# Nanobody interface with Tissierellia adenylosuccinate synthetase

The nanobody covers a surface of adenylosuccinate synthetase from a Tissierellia bacterium that includes an exposed strand edge, a helix face and a loop rich in nonpolar residues. All structures and binding effects described here are computed, and none has been measured.

Target sequence: MPGTKIDRVIGVVKAYSTCVGEGPFTAEWFGEEASRLREEGAEYGAATGRPRRVGPMDIVATRYGVTMQGATEVALTKVDILSYMEQIPICTQYELHGEKTDEFPFPAVIAEAKPVIEYMPGWQCDVSGCRNFDDLPKAAQEYILFIEKSIGCRISNISVGASRDAIIRR

Starting nanobody: QVQLQESGGGLVQAGGSLRLSCAASGYSISTFIMGWYRQAPGKEREFVAAIGVGGKTYYADSVKGRFTISRDNAKNTVYLQMNSLKPEDTAVYYCAAFLFGEDTRLYWGQGTQVTVSS

Predicted complex (target, then binder):
Amino acid sequence: MPGTKIDRVIGVVKAYSTCVGEGPFTAEWFGEEASRLREEGAEYGAATGRPRRVGPMDIVATRYGVTMQGATEVALTKVDILSYMEQIPICTQYELHGEKTDEFPFPAVIAEAKPVIEYMPGWQCDVSGCRNFDDLPKAAQEYILFIEKSIGCRISNISVGASRDAIIRR
Amino acid sequence: QVQLQESGGGLVQAGGSLRLSCAASGYSISTFIMGWYRQAPGKEREFVAAIGVGGKTYYADSVKGRFTISRDNAKNTVYLQMNSLKPEDTAVYYCAAFLFGEDTRLYWGQGTQVTVSS
């Protein structure tokens, strides 16, 4: 496009995973874990009211998506939704045929992949009033920085609430 | 919901060429990462090629230099140009649409058969 340069592409990513549709979702939760996260995050289709499929942050899928979307930075949303958790689960790798990998497998085999879950300390406090990164509890800072490092893309915006003012820029 | 329909498969002699098309309906594919995958009898489905939202492409090593993925967002269609075909390229080829964002969405086509005779 002559005379116009697009040099910023912001990928929007939740602090956990959700999926719409019936395709594979390696780190998908079922049962009470899923129900609690869905309730806290209001994870229901806006038009349909159907529950979304939910799970922990999936580093493997997110890194792939960030790369293929050409994102230059990420807005990480719904960090406040994780405030109830004592420990924050993170899918850091997949296990396929007895072997672990942190590289996105081809979708044909992804249905057989199993998540490898690691945990980080939760913060268990209300963060919705935080407006600077340093206002966040240490555990939340460490969680966000771990995701940033793991996905290889700067997290420039962090949403801590539904209000458009509930955002941290860094 | 995105529906994907592949076409362009068929029988071709080794060294020949085919062009696969994947027509999408239900949604614009302009924000999707599009891809081609294939599955030979008795084998797992494998990655062939992907094209990102901004047009960045990736290829499996086995097809680099021979296959070209492209997209035409105005026609809501993705293509796979397959040149210098080999018998080991024989497979059912599937189109896939991946939406990366707050929600992950993955859609598959029904597949089209490609058979490369020696």

Numbering is sequential along each chain and follows no antibody scheme. Residues belong to the binder unless marked as the target's. At the start, CDR3 pairs with the target strand at T18 and V20, CDR1 and CDR2 meet the helix at target M68, and the framework covers target F106 and P107. Each mutant is built on and compared with the working design, the best so far.

## The CDR3 loop

I51V/F98L/T104R is predicted to bind better than the starting nanobody. R104 keeps threonine's backbone hydrogen bonds to target T18 and V20 and adds packing against target C19, while F100 gains target A61. Position 98 gives up target Y64, and position 51 its faint contact with target M68. The new packing may outweigh these losses, though no substitution is tested alone. All three carry forward.

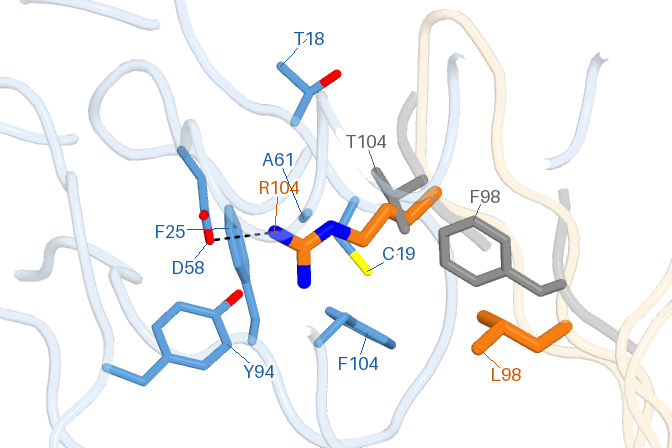
T104R and F98L near target T18, C19 and F104, with old side chains gray, new ones orange and target residues blue. These views use one predicted model apiece and draw its polar contacts as dashes; only those that persist from model to model count as bonds in the text.

For I33M/F100D/R104M, we expect much weaker binding than the working design's. Beforehand, I33 rests on target Y64, F100 on target A61, Y64, G65 and F104, and R104 along the strand. The mutant cannot be placed reliably, so its contacts are unknown. Burying aspartate in a largely nonpolar patch is one plausible cost.

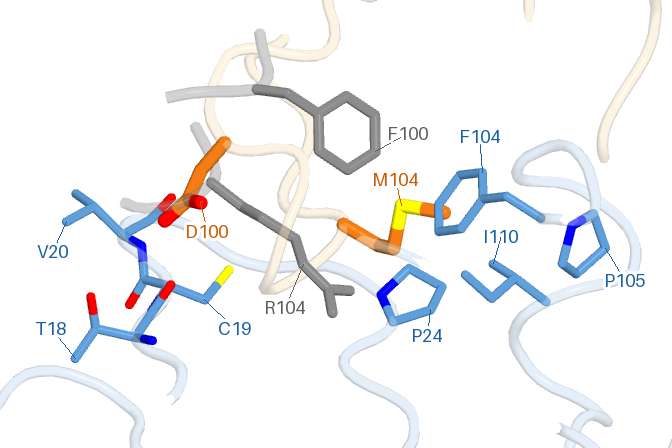
R104M and F100D overlaid on the earlier pose, with target T18, C19, V20 and F104.

Y58F/G101R/D103L is modelled as a strongly affinity-reducing change, with no dependable bound arrangement. In the working design, Y58 lies against target F106, G101 grazes target V12 and Q69, and D103 forms a salt bridge to target K14 and a hydrogen bond to target T18. A leucine side chain can make neither polar interaction, and arginine may crowd the glycine site.

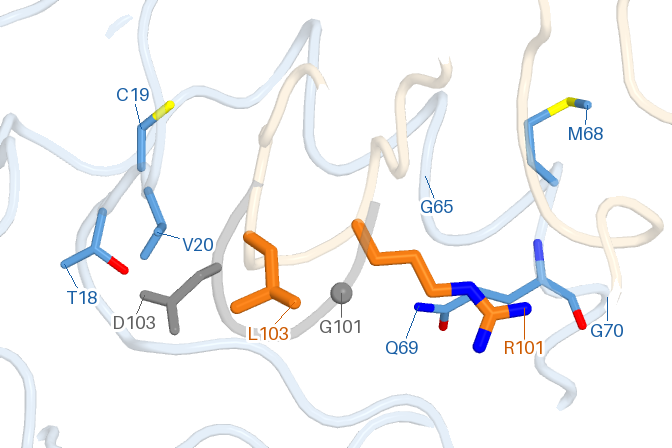
D103L and G101R overlaid on the earlier pose, with target T18, V20 and Q69.

## CDR1 and CDR2

With T31N, the binder is predicted to hold the target about as firmly. Neither threonine nor asparagine makes a lasting target contact, which probably explains the tolerance. L98 picks up target F106, but the substitution is not kept.

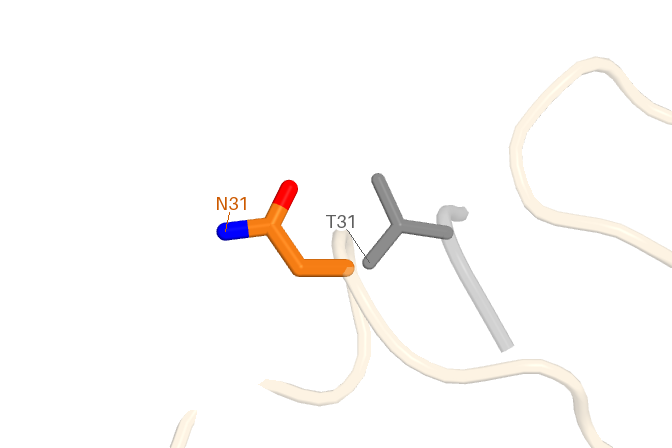
T31N, with no target residue near enough to be drawn.

V53S/K56T/Y58L is predicted to bind far better. Position 53 exchanges packing on target M68 for a backbone hydrogen bond to it, and position 58 shifts from target F106 onto the same methionine. T56 lightly meets target T67 and M68, where lysine has no stable contact. CDR2 seems to fit more closely around the methionine, whose flexible nonpolar side chain suits leucine. The set joins the working design and shares the credit.

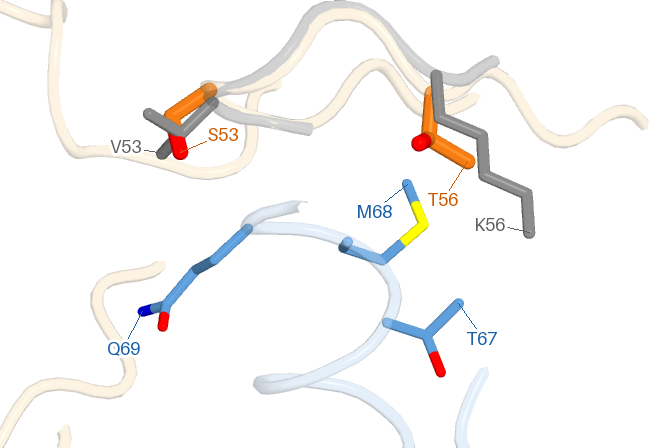
V53S and K56T beside target T67, M68 and Q69, with the old binder overlaid on the new pose.

## The strand edge and neighbouring helix

For G101K/E102D/R104Y, expected binding is weaker than the working design's. E102 packs against target V12 and K14 and hydrogen bonds to target T18 and T77, whereas the shorter aspartate makes only glancing contacts. Y104 loses the backbone bond to target V20 and the salt bridge that R104 now makes with target D58. K101 only brushes target V12, and R105 leaves target V20. New hydrogen bonds from T31 and S53 to target Q69 apparently do not make up for a looser CDR3.

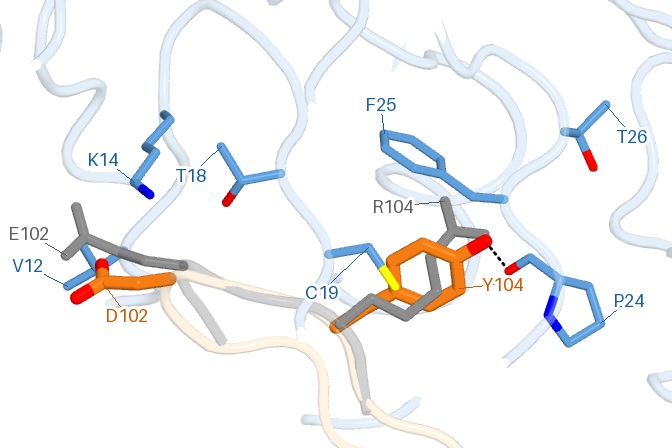
R104Y and E102D with target V12, K14, T18 and C19.

T56L/F100W/D103H is computed to reduce affinity. L56 gains packing on target T67 and W100 a backbone hydrogen bond to target Q69, but position 100 loses target Y64 and F104, and I33 also leaves that tyrosine. H103 keeps the hydrogen bond to target T18 while forfeiting aspartate's salt bridges to target K14 and R52. Lost charge pairing and disturbed helix packing could both contribute.

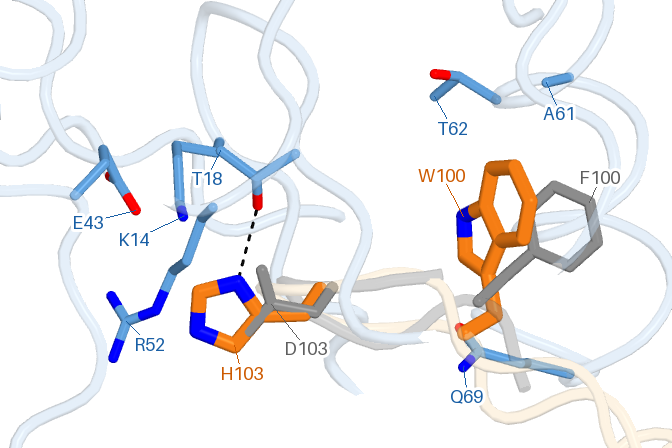
F100W and D103H with target K14, T18, R52, A61 and Q69.

With G52D/T56Q/R105G, the modelled hold on the target is far weaker, and no trustworthy complex emerges. G52 and T56 originally skim target M68, while R105 lies on target V20. Aspartate may fit poorly beside the methionine, and glycine at 105 removes a packing side chain while making the loop more flexible.

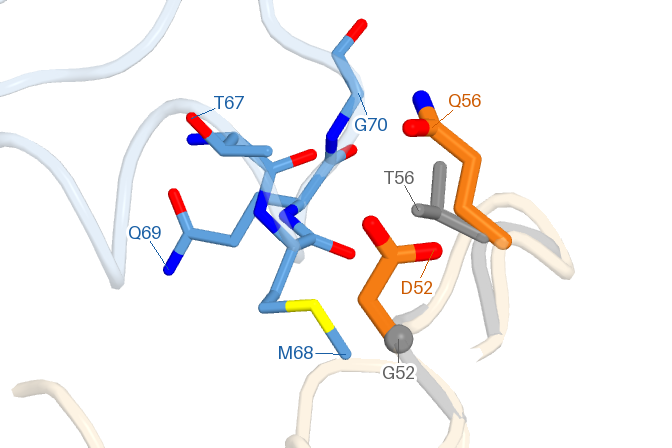
G52D and T56Q overlaid on the earlier pose, with target T67, M68 and Q69.

G52E/D103A/R104G is predicted to bind much worse, and its placement is uncertain. It removes the side chains that pair with target K14, R52 and D58, and adds a charge where G52 sits near target M68. Glycine can still make backbone hydrogen bonds, but may hold the strand shape less well.

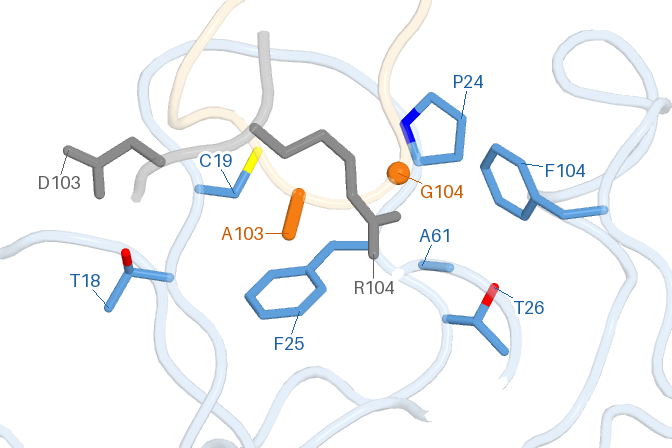
R104G and D103A overlaid on the earlier pose, with target T18, C19 and F25.

## The helix face and nonpolar loop

I33R/V51L/L58A sharply lowers predicted affinity and leaves the binding geometry unresolved. In the working design, I33 covers target Y64 and M68, L58 presses on that methionine, and V51 just reaches it. Adding a charge and shortening the leucine probably spoil this nonpolar cover.

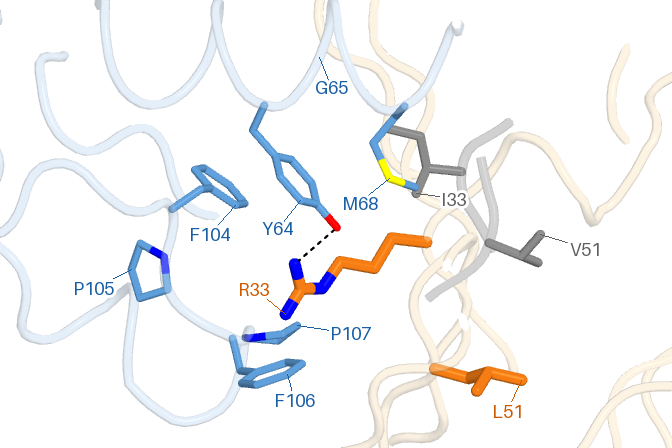
I33R and V51L with target Y64, M68 and F106.

For F100V, we expect stronger binding than the working design's. Phenylalanine contacts target A61, Y64, G65 and F104, while valine keeps only target G65. The contacts alone do not explain the gain, although a compact side chain may let the loop settle against the helix with less strain. V100 carries forward.

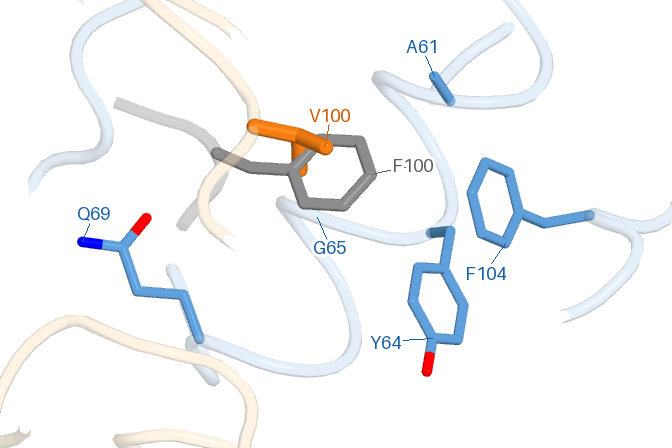
F100V with target A61, Y64, G65, Q69 and F104.

With L98G/R105L/L106V, the binder is predicted to hold much less firmly. L98 by now packs against target Y64 and F104, and L106 against target P107; neither smaller replacement keeps a stable contact. L105 still meets target V20. Elsewhere, T56 loses target M68, while I33 and V100 gain contacts with target Q69. The lost nonpolar packing is a likely cause.

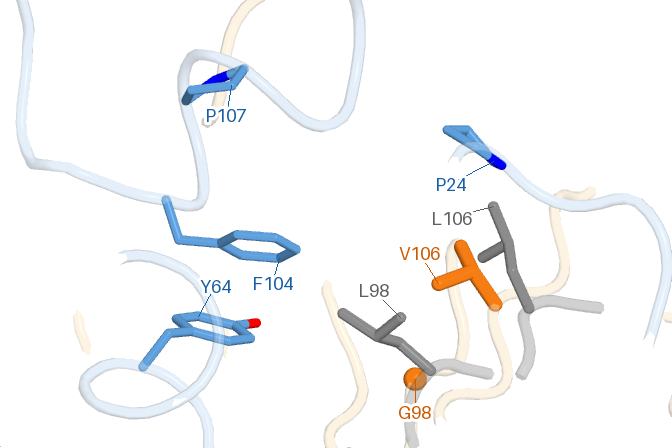
L98G and L106V with target Y64, F104 and P107.

## CDR3 along the strand

G52S/R104N/R105E binds far worse in the prediction, which gives no reliable view of its contacts. Asparagine cannot reproduce the R104 salt bridge to target D58, glutamate reverses the charge of the residue lying on target V20, and serine adds bulk near target M68. A more acidic CDR3 may be unwelcome near target E43 and D58.

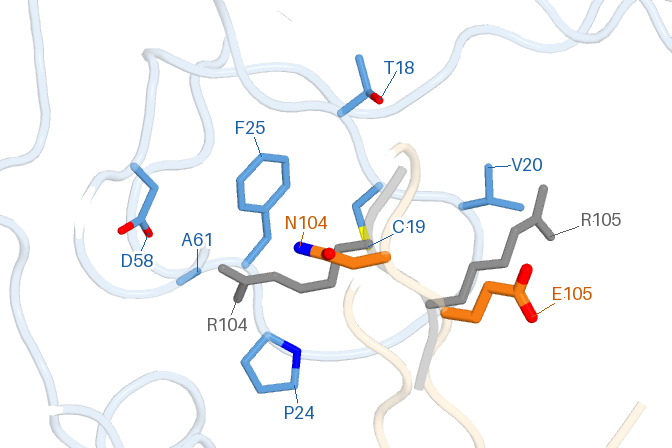
R104N and R105E with target T18, C19, V20 and D58.

For I33L/R104K/L106I, expected binding is much weaker, with no convincing placement on the target. The original residues contact target Y64 and M68 (I33), the strand and target D58 (R104), and target P107 (L106). Each substitution preserves charge or nonpolar character, so side-chain shape seems to matter at one or more of these sites.

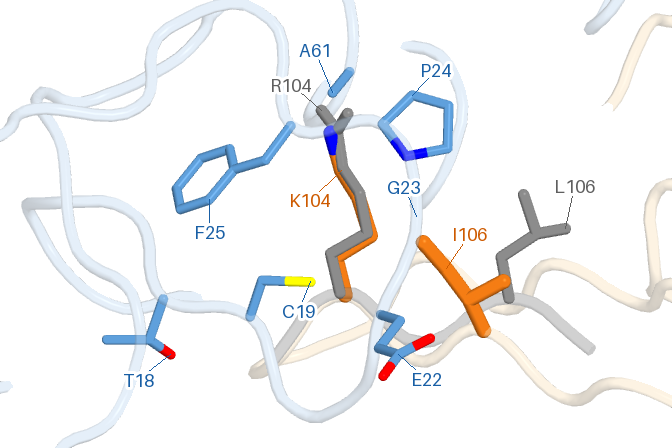
R104K and L106I with target T18, C19, P24 and F25.

## The CDR loops around the helix

S53L/L58W/L98I is modelled as a large loss of affinity, and its contacts cannot be assigned. S53 sits lightly by target M68 and Q69, L58 rests on target M68, and L98 on target Y64 and F104. The larger CDR2 residues may crowd the helix, and isoleucine's branching may alter the fit at 98.

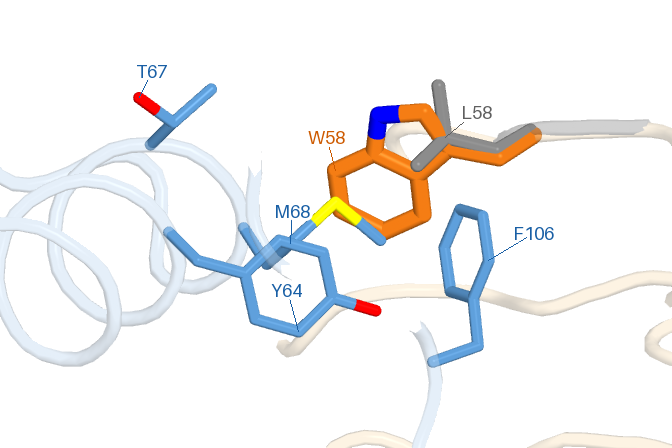
L58W overlaid on the earlier pose, with target Y64, T67, M68 and F106.

With T56Y/G101D/R104N, the computed hold is far looser and the bound arrangement unclear. The mutant enlarges a residue packed against target M68, puts a charge where glycine skirts target V12, V13 and K14, and removes the arginine that pairs with target D58. Any of these could contribute.

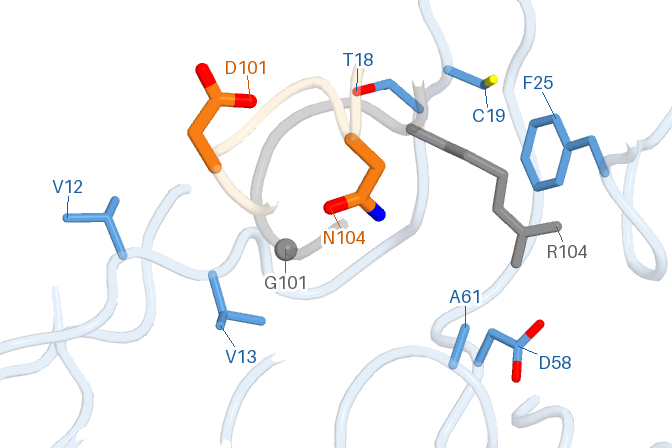
R104N and G101D with target V12, V13, T18 and D58.

I33F is predicted to bind far worse, and here a single substitution is responsible. Isoleucine fits against target Y64 and M68. The larger, rigid ring probably cannot use the same space, though there is no dependable model of the complex to confirm a clash.

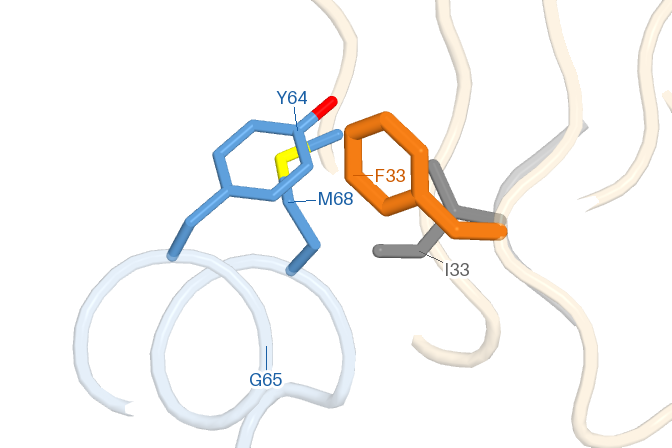
I33F overlaid on the earlier pose, with target Y64, G65 and M68.

## The whole interface

The best design overall is I51V/V53S/K56T/Y58L/F98L/F100V/T104R. It is predicted to bind far better than the starting nanobody, and its interface is modelled with confidence.

Final nanobody: QVQLQESGGGLVQAGGSLRLSCAASGYSISTFIMGWYRQAPGKEREFVAAVGSGGTTLYADSVKGRFTISRDNAKNTVYLQMNSLKPEDTAVYYCAALLVGEDRRLYWGQGTQVTVSS

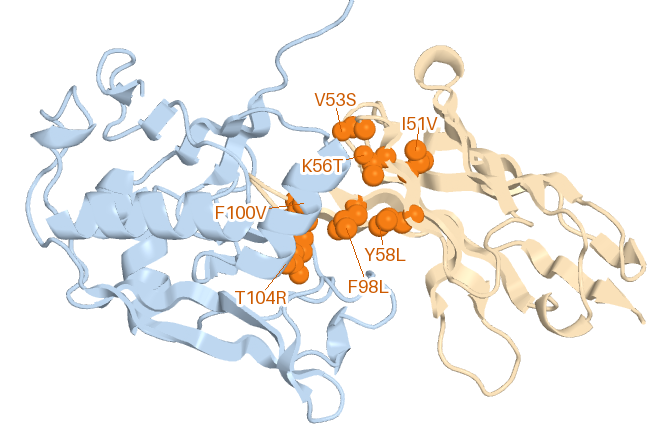
The final complex, with the target pale blue, the binder pale orange and side chains that differ from the start as orange spheres.

Along the strand edge, the predictions favor backbone pairing with target T18 and V20, supported by complementary charges: D103 for target K14 and R104 for target D58. E102 and R105 add packing on either side. On the helix, they favor modest side chains, with I33, T56 and L58 around target M68, a small S53 nearby, L98 on target Y64 and V100 over target G65. L106 and the framework aromatics Y37, F47 and W108 cover target F106 and P107, although those aromatics are never varied.

The predictions argue against phenylalanine at 33 and prefer valine to phenylalanine at 100, each on the evidence of a single substitution. Less directly, the combined mutants suggest avoiding replacements for G52 and G101, loss of the aspartate at 103 or the arginine at 104, and trimming of the leucines at 58, 98 and 106.